Substitutions in a minibinder against a Flavobacteriaceae DUF4890 protein

The target is a DUF4890 domain-containing protein from Flavobacteriaceae, possibly a single domain of the full protein.

Target sequence: MINLAKLGTTLIVLFMGQWAAAQQMDPKKMADNQTQMMTEALILSEEQEEQVAELNLKYSERQAILLNQKGSMFSKMGDMKKIAKEKNAELELVLTAEQMKKYKEEVQPKMRNQMRKRM

The binder is a helical miniprotein of 64 residues.

Starting design: MSELELRKRRVLDEVRRILAEAGDGEDDNPVVKRVAAVEEEHPDLREEIFDEVFDEIERWLDRR

Predicted starting complex, target first:
């Protein structure tokens, strides 16, 4: 079984120096994928799914703007973390404490790993 | 150990030192820019060290 960390490492090395915002693709498509993952993993209600979809789009668009800015990928990591913290604060208003815990512990790592593979 | 691996280890040790020396109240962005500058000084190592530098910064940010 191939270790996910090893697979992600190989893909990142191949694409990293040229990874501009042009490779971030469509923030709408990324947000839709995140919403689907969260709905399935957290068993979101219909109302929660609608609210989560709006938040995922809002923050995916902000991530795309940040990645379009000049500077190395490393220099953007602090602001990317800040965006993630802001998103988590808004999600806490929509998700139950149990869902939020599962999101942070199980879902976010999967989403982060998928994002590194595409970078 | 090859010369490339020794150089890689020295660069990664410098990255780890910069992150470890950052104070609790120090802003993240200047620290991360210093790490980026160290990595940029070694363009021939870029493919060898990018993932490890990324992981070091990510783990450091998660602890703050």
């Amino acid at each position: 079984m191939i270790n996910l960390a090893k697979l992600g490492t190989t893909l990142i090395v191949l694409f990293m120096g040229q990874w501009a915002a042009a490779q971030q693709m469509d923030p709408k498509k990324m947000a839709d994928n995140q919403t689907q993952m969260m709905t399935e993993a957290l068993i979101l209600s219909e109302e929660q799914e609608e609210q989560v979809a709006e938040l995922n789009l809002k923050y995916s668009e902000r991530q795309a703007i940040l990645l379009n800015q000049k500077g190395s990928m490393f220099s953007k990591m602090g602001d990317m973390k800040k965006i993630a913290k802001e998103k988590n604060a808004e999600l806490e208003l929509v998700l139950t404490a149990e869902q939020m815990k599962k999101y942070k512990e199980e879902v976010q790592p999967k989403m982060r790993n998928q994002m590194r593979k595409r970078m | 150990m090859s010369e490339l691996e020794l150089r890689k280890r020295r660069v990664l040790d410098e990255v780890r030192r910069i992150l470890a020396e950052a104070g609790d109240g120090e802003d993240d962005n200047p620290v991360v820019k210093r790490v980026a500058a160290v990595e940029e000084e070694h363009p021939d190592l870029r493919e060898e060290i990018f993932d490890e530098v990324f992981d070091e910064i990510e783990r450091w940010l998660d602890r703050r």

The site is a mostly helical stretch of the target from S72 to K81, together with target R112 and R116. It offers hydrophobic side chains (M73, F74, M77) alongside polar and charged ones. The structures and outcomes here are all predictions, with no measurements behind them. Substitutions are always in the binder, and target residues are marked as such.

1. F50M changes a helix 3 residue that rests against target I12, M16 and F74. For this mutant, predicted affinity declines from the starting design. M50 touches target M73 and F74 but gives up I12 and M16, while binder F54 picks up target M73. A flexible methionine probably fills this space less well than a broad ring.

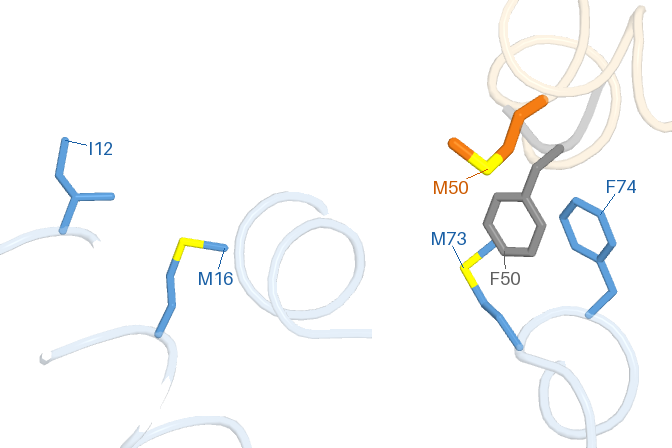
F50M is shown with target I12, M16, M73 and F74, with the old side chain gray, the new one orange and target residues blue. The close-ups each come from a single predicted structure, whose polar contacts are dashed; the text goes by what most predictions agree on, which may be fewer bonds.

2. E40Q, D51A and F54M come together. E40 grazes target S72, D51 hydrogen-bonds to target T9 and touches I12, and F54 lies against target F74, M77, R116 and M119. The set is predicted to be highly detrimental relative to the starting design. No reliable bound arrangement emerges. Losing the ring at 54 is a plausible cause, though it is not isolated.

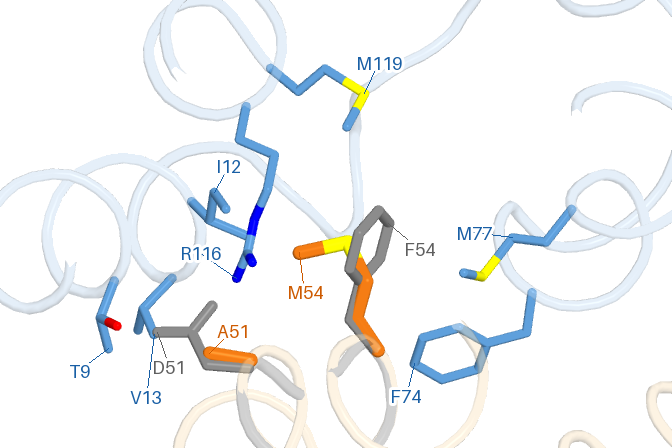
F54M and D51A are laid onto the earlier pose, with target T9, I12, V13, F74, M77, R116 and M119.

3. F54Y adds a hydroxyl to the ring that contacts target F74, M77, R116 and M119. The computed call is improved binding, and this becomes the best design so far. Y54 keeps the same partners, and binder A36 now meets target S75. Tyrosine may suit a surface that mixes methionine with arginine, but no new hydrogen bond explains the gain.

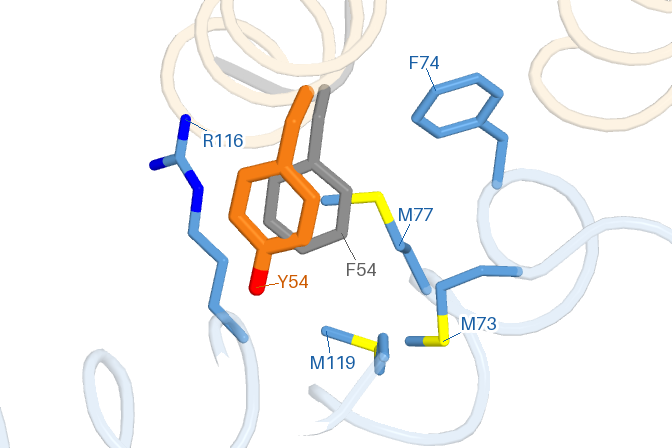
F54Y is shown with target M73, F74, M77, R116 and M119.

4. D55W replaces a helix 3 aspartate that forms a salt bridge with target R116. Going by the prediction, it appears to compromise binding, so D55 stays. The tryptophan finds no lasting partner, and the backbone of binder D51 loses its hydrogen bond to target R116. The likely cost is giving up a charge pair for bulk that goes unused.

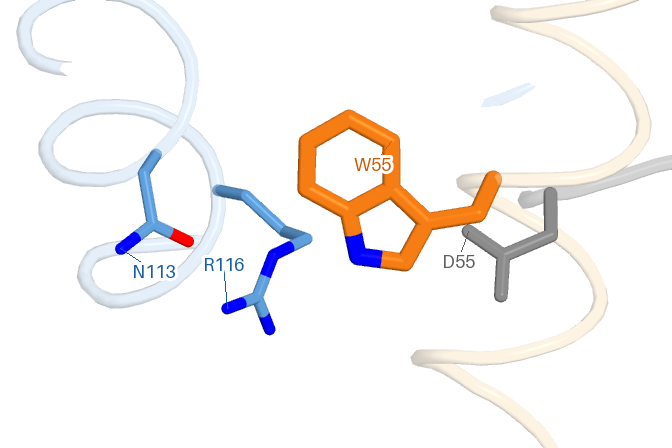
D55W is shown with target N113 and R116.

5. E39P, Y54F and E58K span two helices. E39 in helix 2 leans on target F74, Y54 contacts target F74, M77, R116 and M119, and E58 pairs with target R112. Modelled affinity falls steeply, and the mutant has no dependable placement. Proline may disrupt the helix, lysine may repel the arginine, and Y54F undoes an earlier gain, but their shares are unknown.

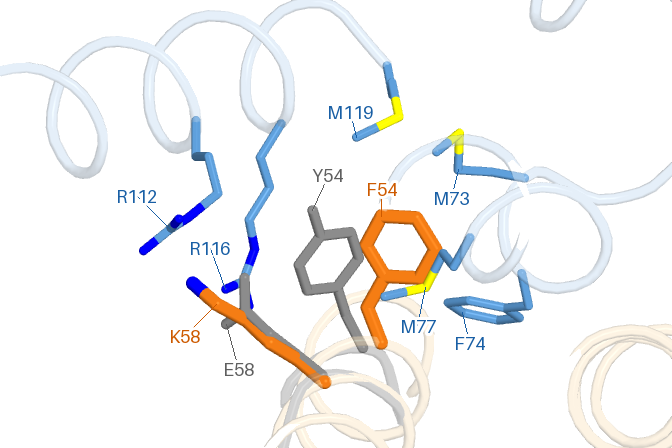
Y54F and E58K are laid onto the earlier pose, with target M73, F74, M77, R112, R116 and M119.

6. E39Q, D55E and I57P are combined. E39 touches target F74, D55 pairs with target R116, and I57 sits against target F74 and M77. Relative to the best design so far, the mutant is expected to bind far worse, and its position on the target is uncertain. I suspect the proline, which removes a backbone hydrogen bond within helix 3, since the other substitutions are conservative.

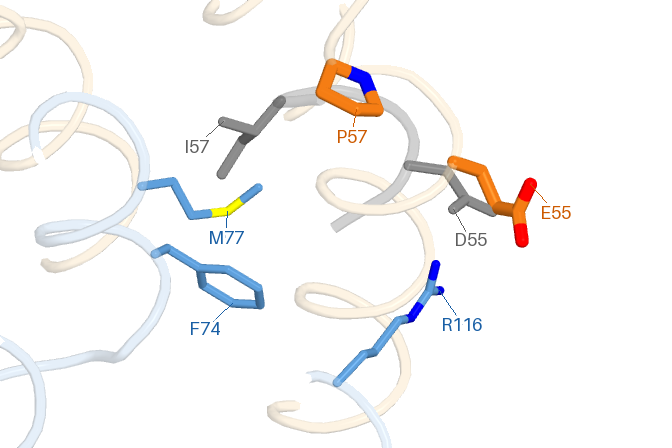
I57P and D55E are laid onto the earlier pose, with target F74, M77 and R116.

7. E39I and E58Q replace the glutamate beside target F74 and the one salt-bridged to target R112. The predicted call is stronger binding, and both are carried forward with Y54. I39 lies against target F74 and Q58 against target R112. Salt bridges appear from binder D28 to target K81 and from binder D62 to target R112. Meanwhile Y54 leaves target F74, L61 leaves target G78, and the D51 backbone loses its bond to target R116. Isoleucine is plausibly a better neighbor for a phenyl ring than glutamate, though neither substitution can be credited alone.

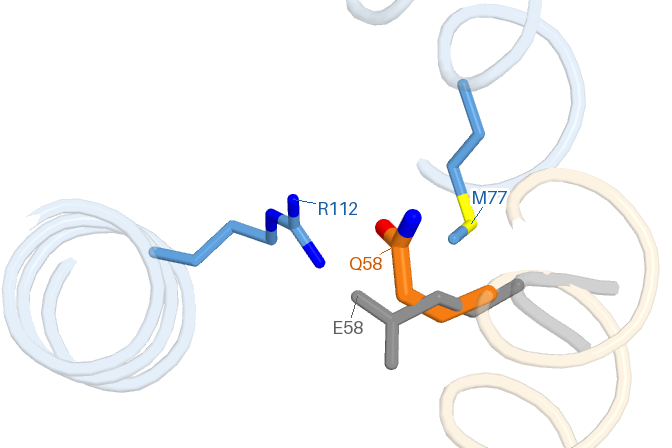
E58Q is shown with target M77 and R112.

8. I39S, V53D and Y54M alter two residues touching target F74, plus the tyrosine against target M77, R116 and M119. In the modelling, they appear to compromise binding severely, leaving no trustworthy complex. Serine and aspartate would make poor cover for a hydrophobic ring, and removing the aromatic at 54 may add to the damage.

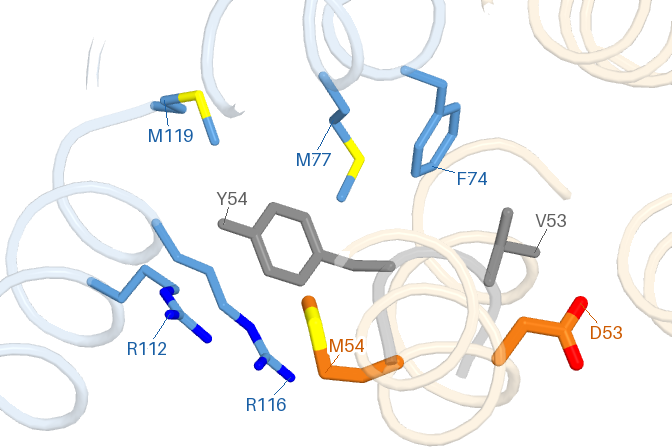
Y54M and V53D are laid onto the earlier pose, with target F74, M77, R112, R116 and M119.

9. S2T changes a loop residue near the binder's N-terminus that has no persistent contact with the target. Predicted affinity holds about steady, and the substitution is not kept. T2 also stays off the interface, which is probably why its extra methyl matters so little.

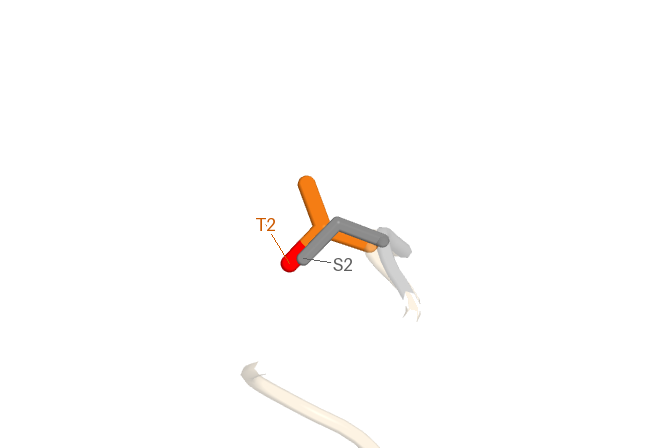
S2T is shown with no target residue close enough to draw.

10. L6R and N29S are paired. L6 is in helix 1, off the interface, while N29 in helix 2 touches target G78 and hydrogen-bonds to target D79. The pair is predicted to be very detrimental relative to the best design so far. Without a credible bound structure, contacts cannot explain this. Arginine might disturb the binder's own fold, but the two effects are not separated.

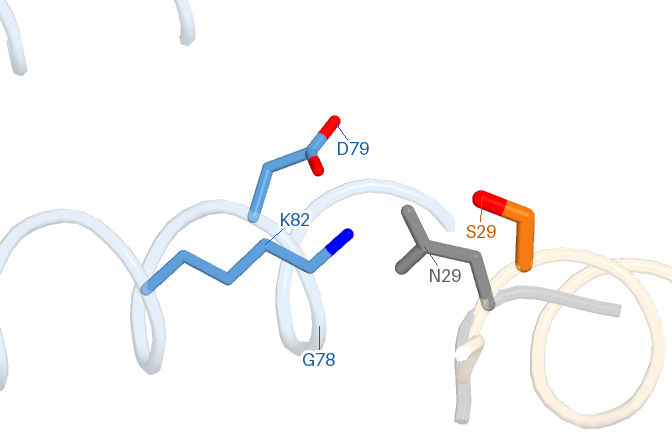
N29S is laid onto the earlier pose, with target G78, D79 and K82.

11. D28H and V32T both fall in helix 2, where D28 forms a salt bridge with target K81 and V32 brushes target F74, S75 and G78. The computed call is weakened binding, so the pair is dropped. H28 hydrogen-bonds to target G78 and D79, and T32 to the backbone of target S75. Among other shifts, binder D62 switches from target R112 to K81, and binder K33 and A36 lose contact with target S75 and F74, respectively. The new hydrogen bonds may not repay the lost D28 salt bridge and packing.

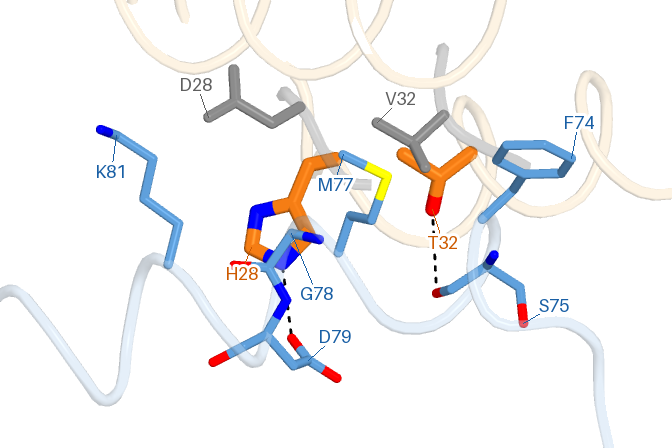
D28H and V32T are shown with target F74, S75, M77, G78, D79 and K81.

12. Q58W, L61W and D62E sit toward the end of helix 3. Q58 touches target R112, L61 contacts target M77 and K81 with a backbone hydrogen bond to the latter, and D62 pairs with target R112. By the prediction, binding appears to suffer badly. W58 still meets target R112 and W61 covers target M77, G78 and K81, but the backbone bond is gone and E62 only skims target R112. The added bulk seems a poor trade for those polar links.

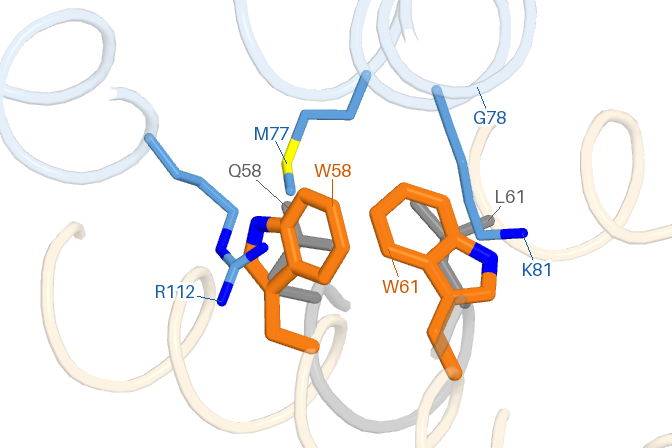
L61W and Q58W are shown with target M77, G78, K81 and R112.

13. Y54K replaces only the tyrosine lying against target M77, R116 and M119. For this mutant, computed affinity drops sharply, and no convincing complex forms. Here the loss belongs to position 54 alone. Lysine lacks the flat packing surface of a ring and would bring a positive charge near target R116, and both probably hurt.

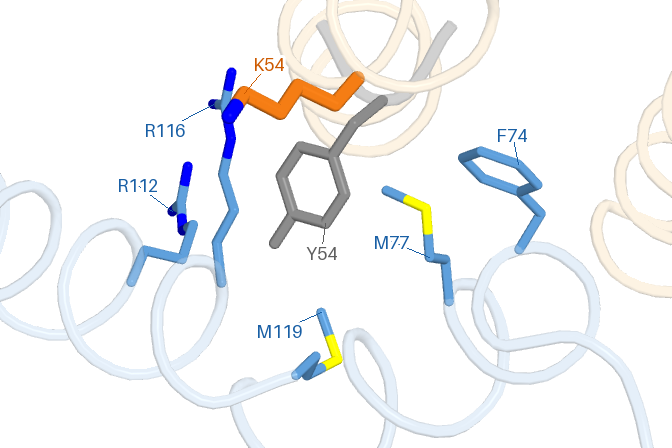
Y54K is laid onto the earlier pose, with target F74, M77, R112, R116 and M119.

14. Y54K is now joined by D62S, changing both the ring against target M77, R116 and M119 and the aspartate paired with target R112. The combination is expected to be strongly detrimental relative to the best design so far, and its binding mode is unresolved. Y54K alone is enough for such a result, so this says little about D62S.

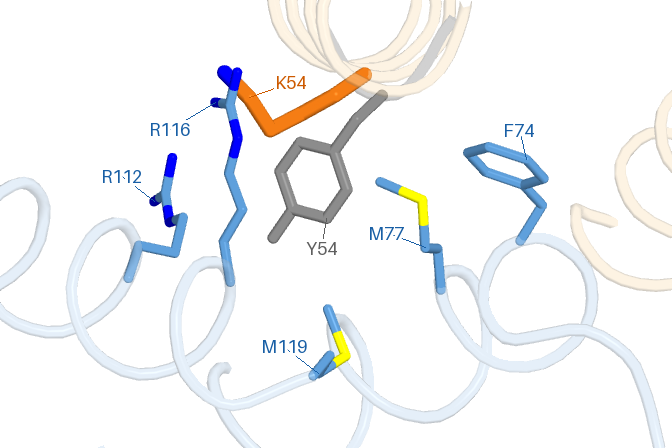
Y54K is laid onto the earlier pose, with target F74, M77, R112, R116 and M119.

15. L4F and N29T change a helix 1 residue outside the interface and the asparagine that touches target G78 and bonds to target D79. The predicted call is much weaker binding, with no reliable placement to inspect. A branched threonine may fit poorly at 29, or phenylalanine may upset helix 1, but both are guesses.

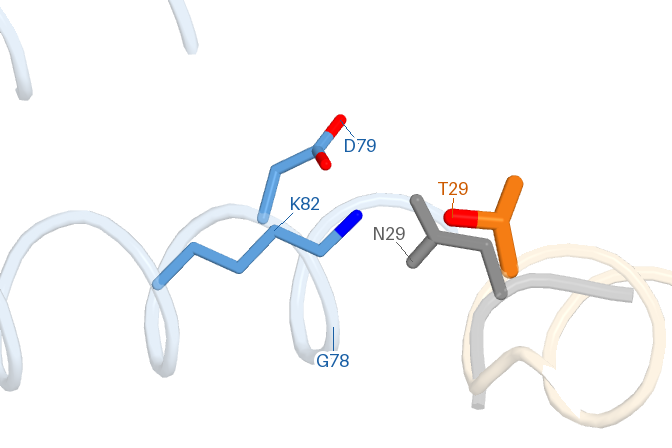
N29T is laid onto the earlier pose, with target G78, D79 and K82.

16. D13A, N29S and V32T come together. D13 in helix 1 has no regular target partner, N29 touches target G78 and bonds to target D79, and V32 lightly meets target F74, S75 and G78. In the modelling, the set appears to boost binding, and all three are kept. S29 retains the hydrogen bond to target D79, and T32 bonds to the backbone of target G78. Binder K33 gains a bond to the target S75 backbone and a salt bridge with target D79, while binder D62 loses its bridge to target R112. This polar network is a plausible reason, though D13A may contribute indirectly. N29S and V32T each appear in an earlier losing mutant, so the accompanying substitutions evidently matter.

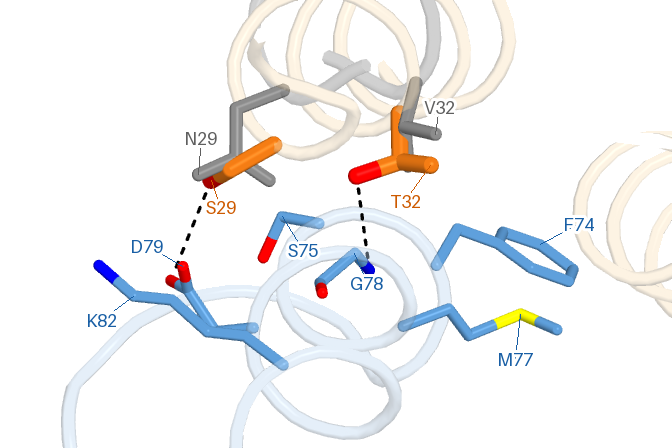
V32T and N29S are shown with target F74, S75, M77, G78, D79 and K82.

17. F50Y, D51W and V53T cluster in helix 3. F50 and V53 contact target F74, and D51 now holds target R116 through a salt bridge and a backbone hydrogen bond. Predicted affinity declines greatly, and the binder shifts on the target. Y50 still reaches target F74, but T53 hardly does, and W51 has no stable partner. Losing the charge pair while making the surroundings of target F74 more polar probably accounts for it.

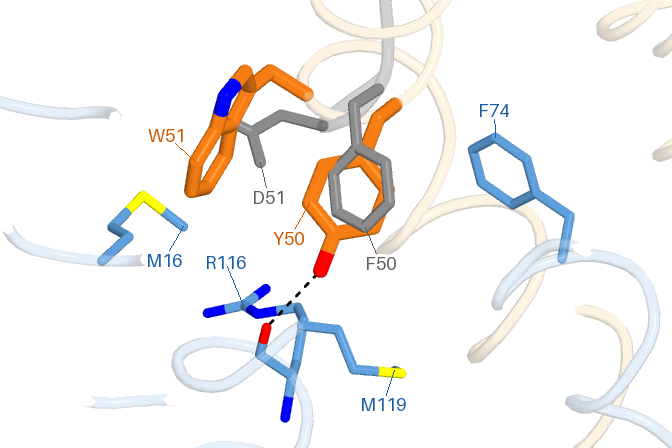
F50Y and D51W are shown with the old binder laid onto the new pose, beside target M16, F74, R116 and M119.

The best design overall is mutant 16, which carries D13A, N29S, V32T, E39I, F54Y and E58Q. It is predicted to bind far better than the start, and its interface is modelled with confidence.

Final design: MSELELRKRRVLAEVRRILAEAGDGEDDSPVTKRVAAVIEEHPDLREEIFDEVYDEIQRWLDRR

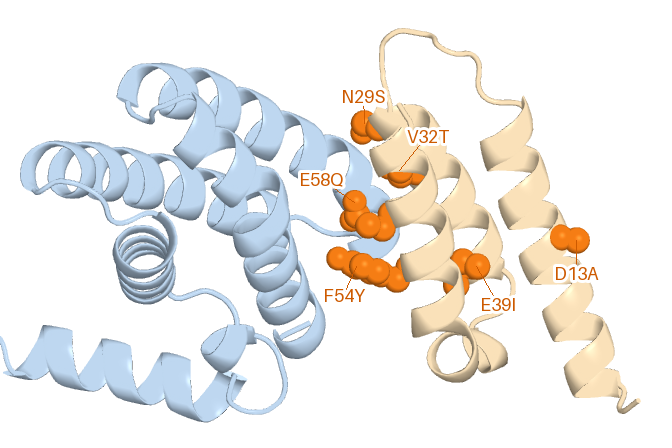
The whole final complex is shown with the target pale blue, the binder pale orange and the side chains that differ from the start as orange spheres.

The predictions favor a hydrophobic center, with binder A36, I39, F50, V53 and I57 around target F74, and binder I57 and L61 against target M77. Position 54 has the clearest evidence for an aromatic ring: tyrosine, which ends up against target M73, M77 and R116, does better than phenylalanine and far better than lysine. At 50, phenylalanine is preferred to methionine.

Around that center, they favor acidic side chains facing the target's positive charges, with binder D51 and D55 at target R116 and binder D28 at target K81. A neutral glutamine at 58 is acceptable beside target R112. Small hydroxyl side chains at 29 and 32, together with binder K33, suit target S75, G78 and D79, though the support comes from a combined mutant.

The predictions argue against lysine at 54 and against trading the acid at 55 for tryptophan. Less directly, since those substitutions come in groups, they also disfavor proline in the interface helices, polar replacements for V53, and tryptophans at 51, 58 and 61.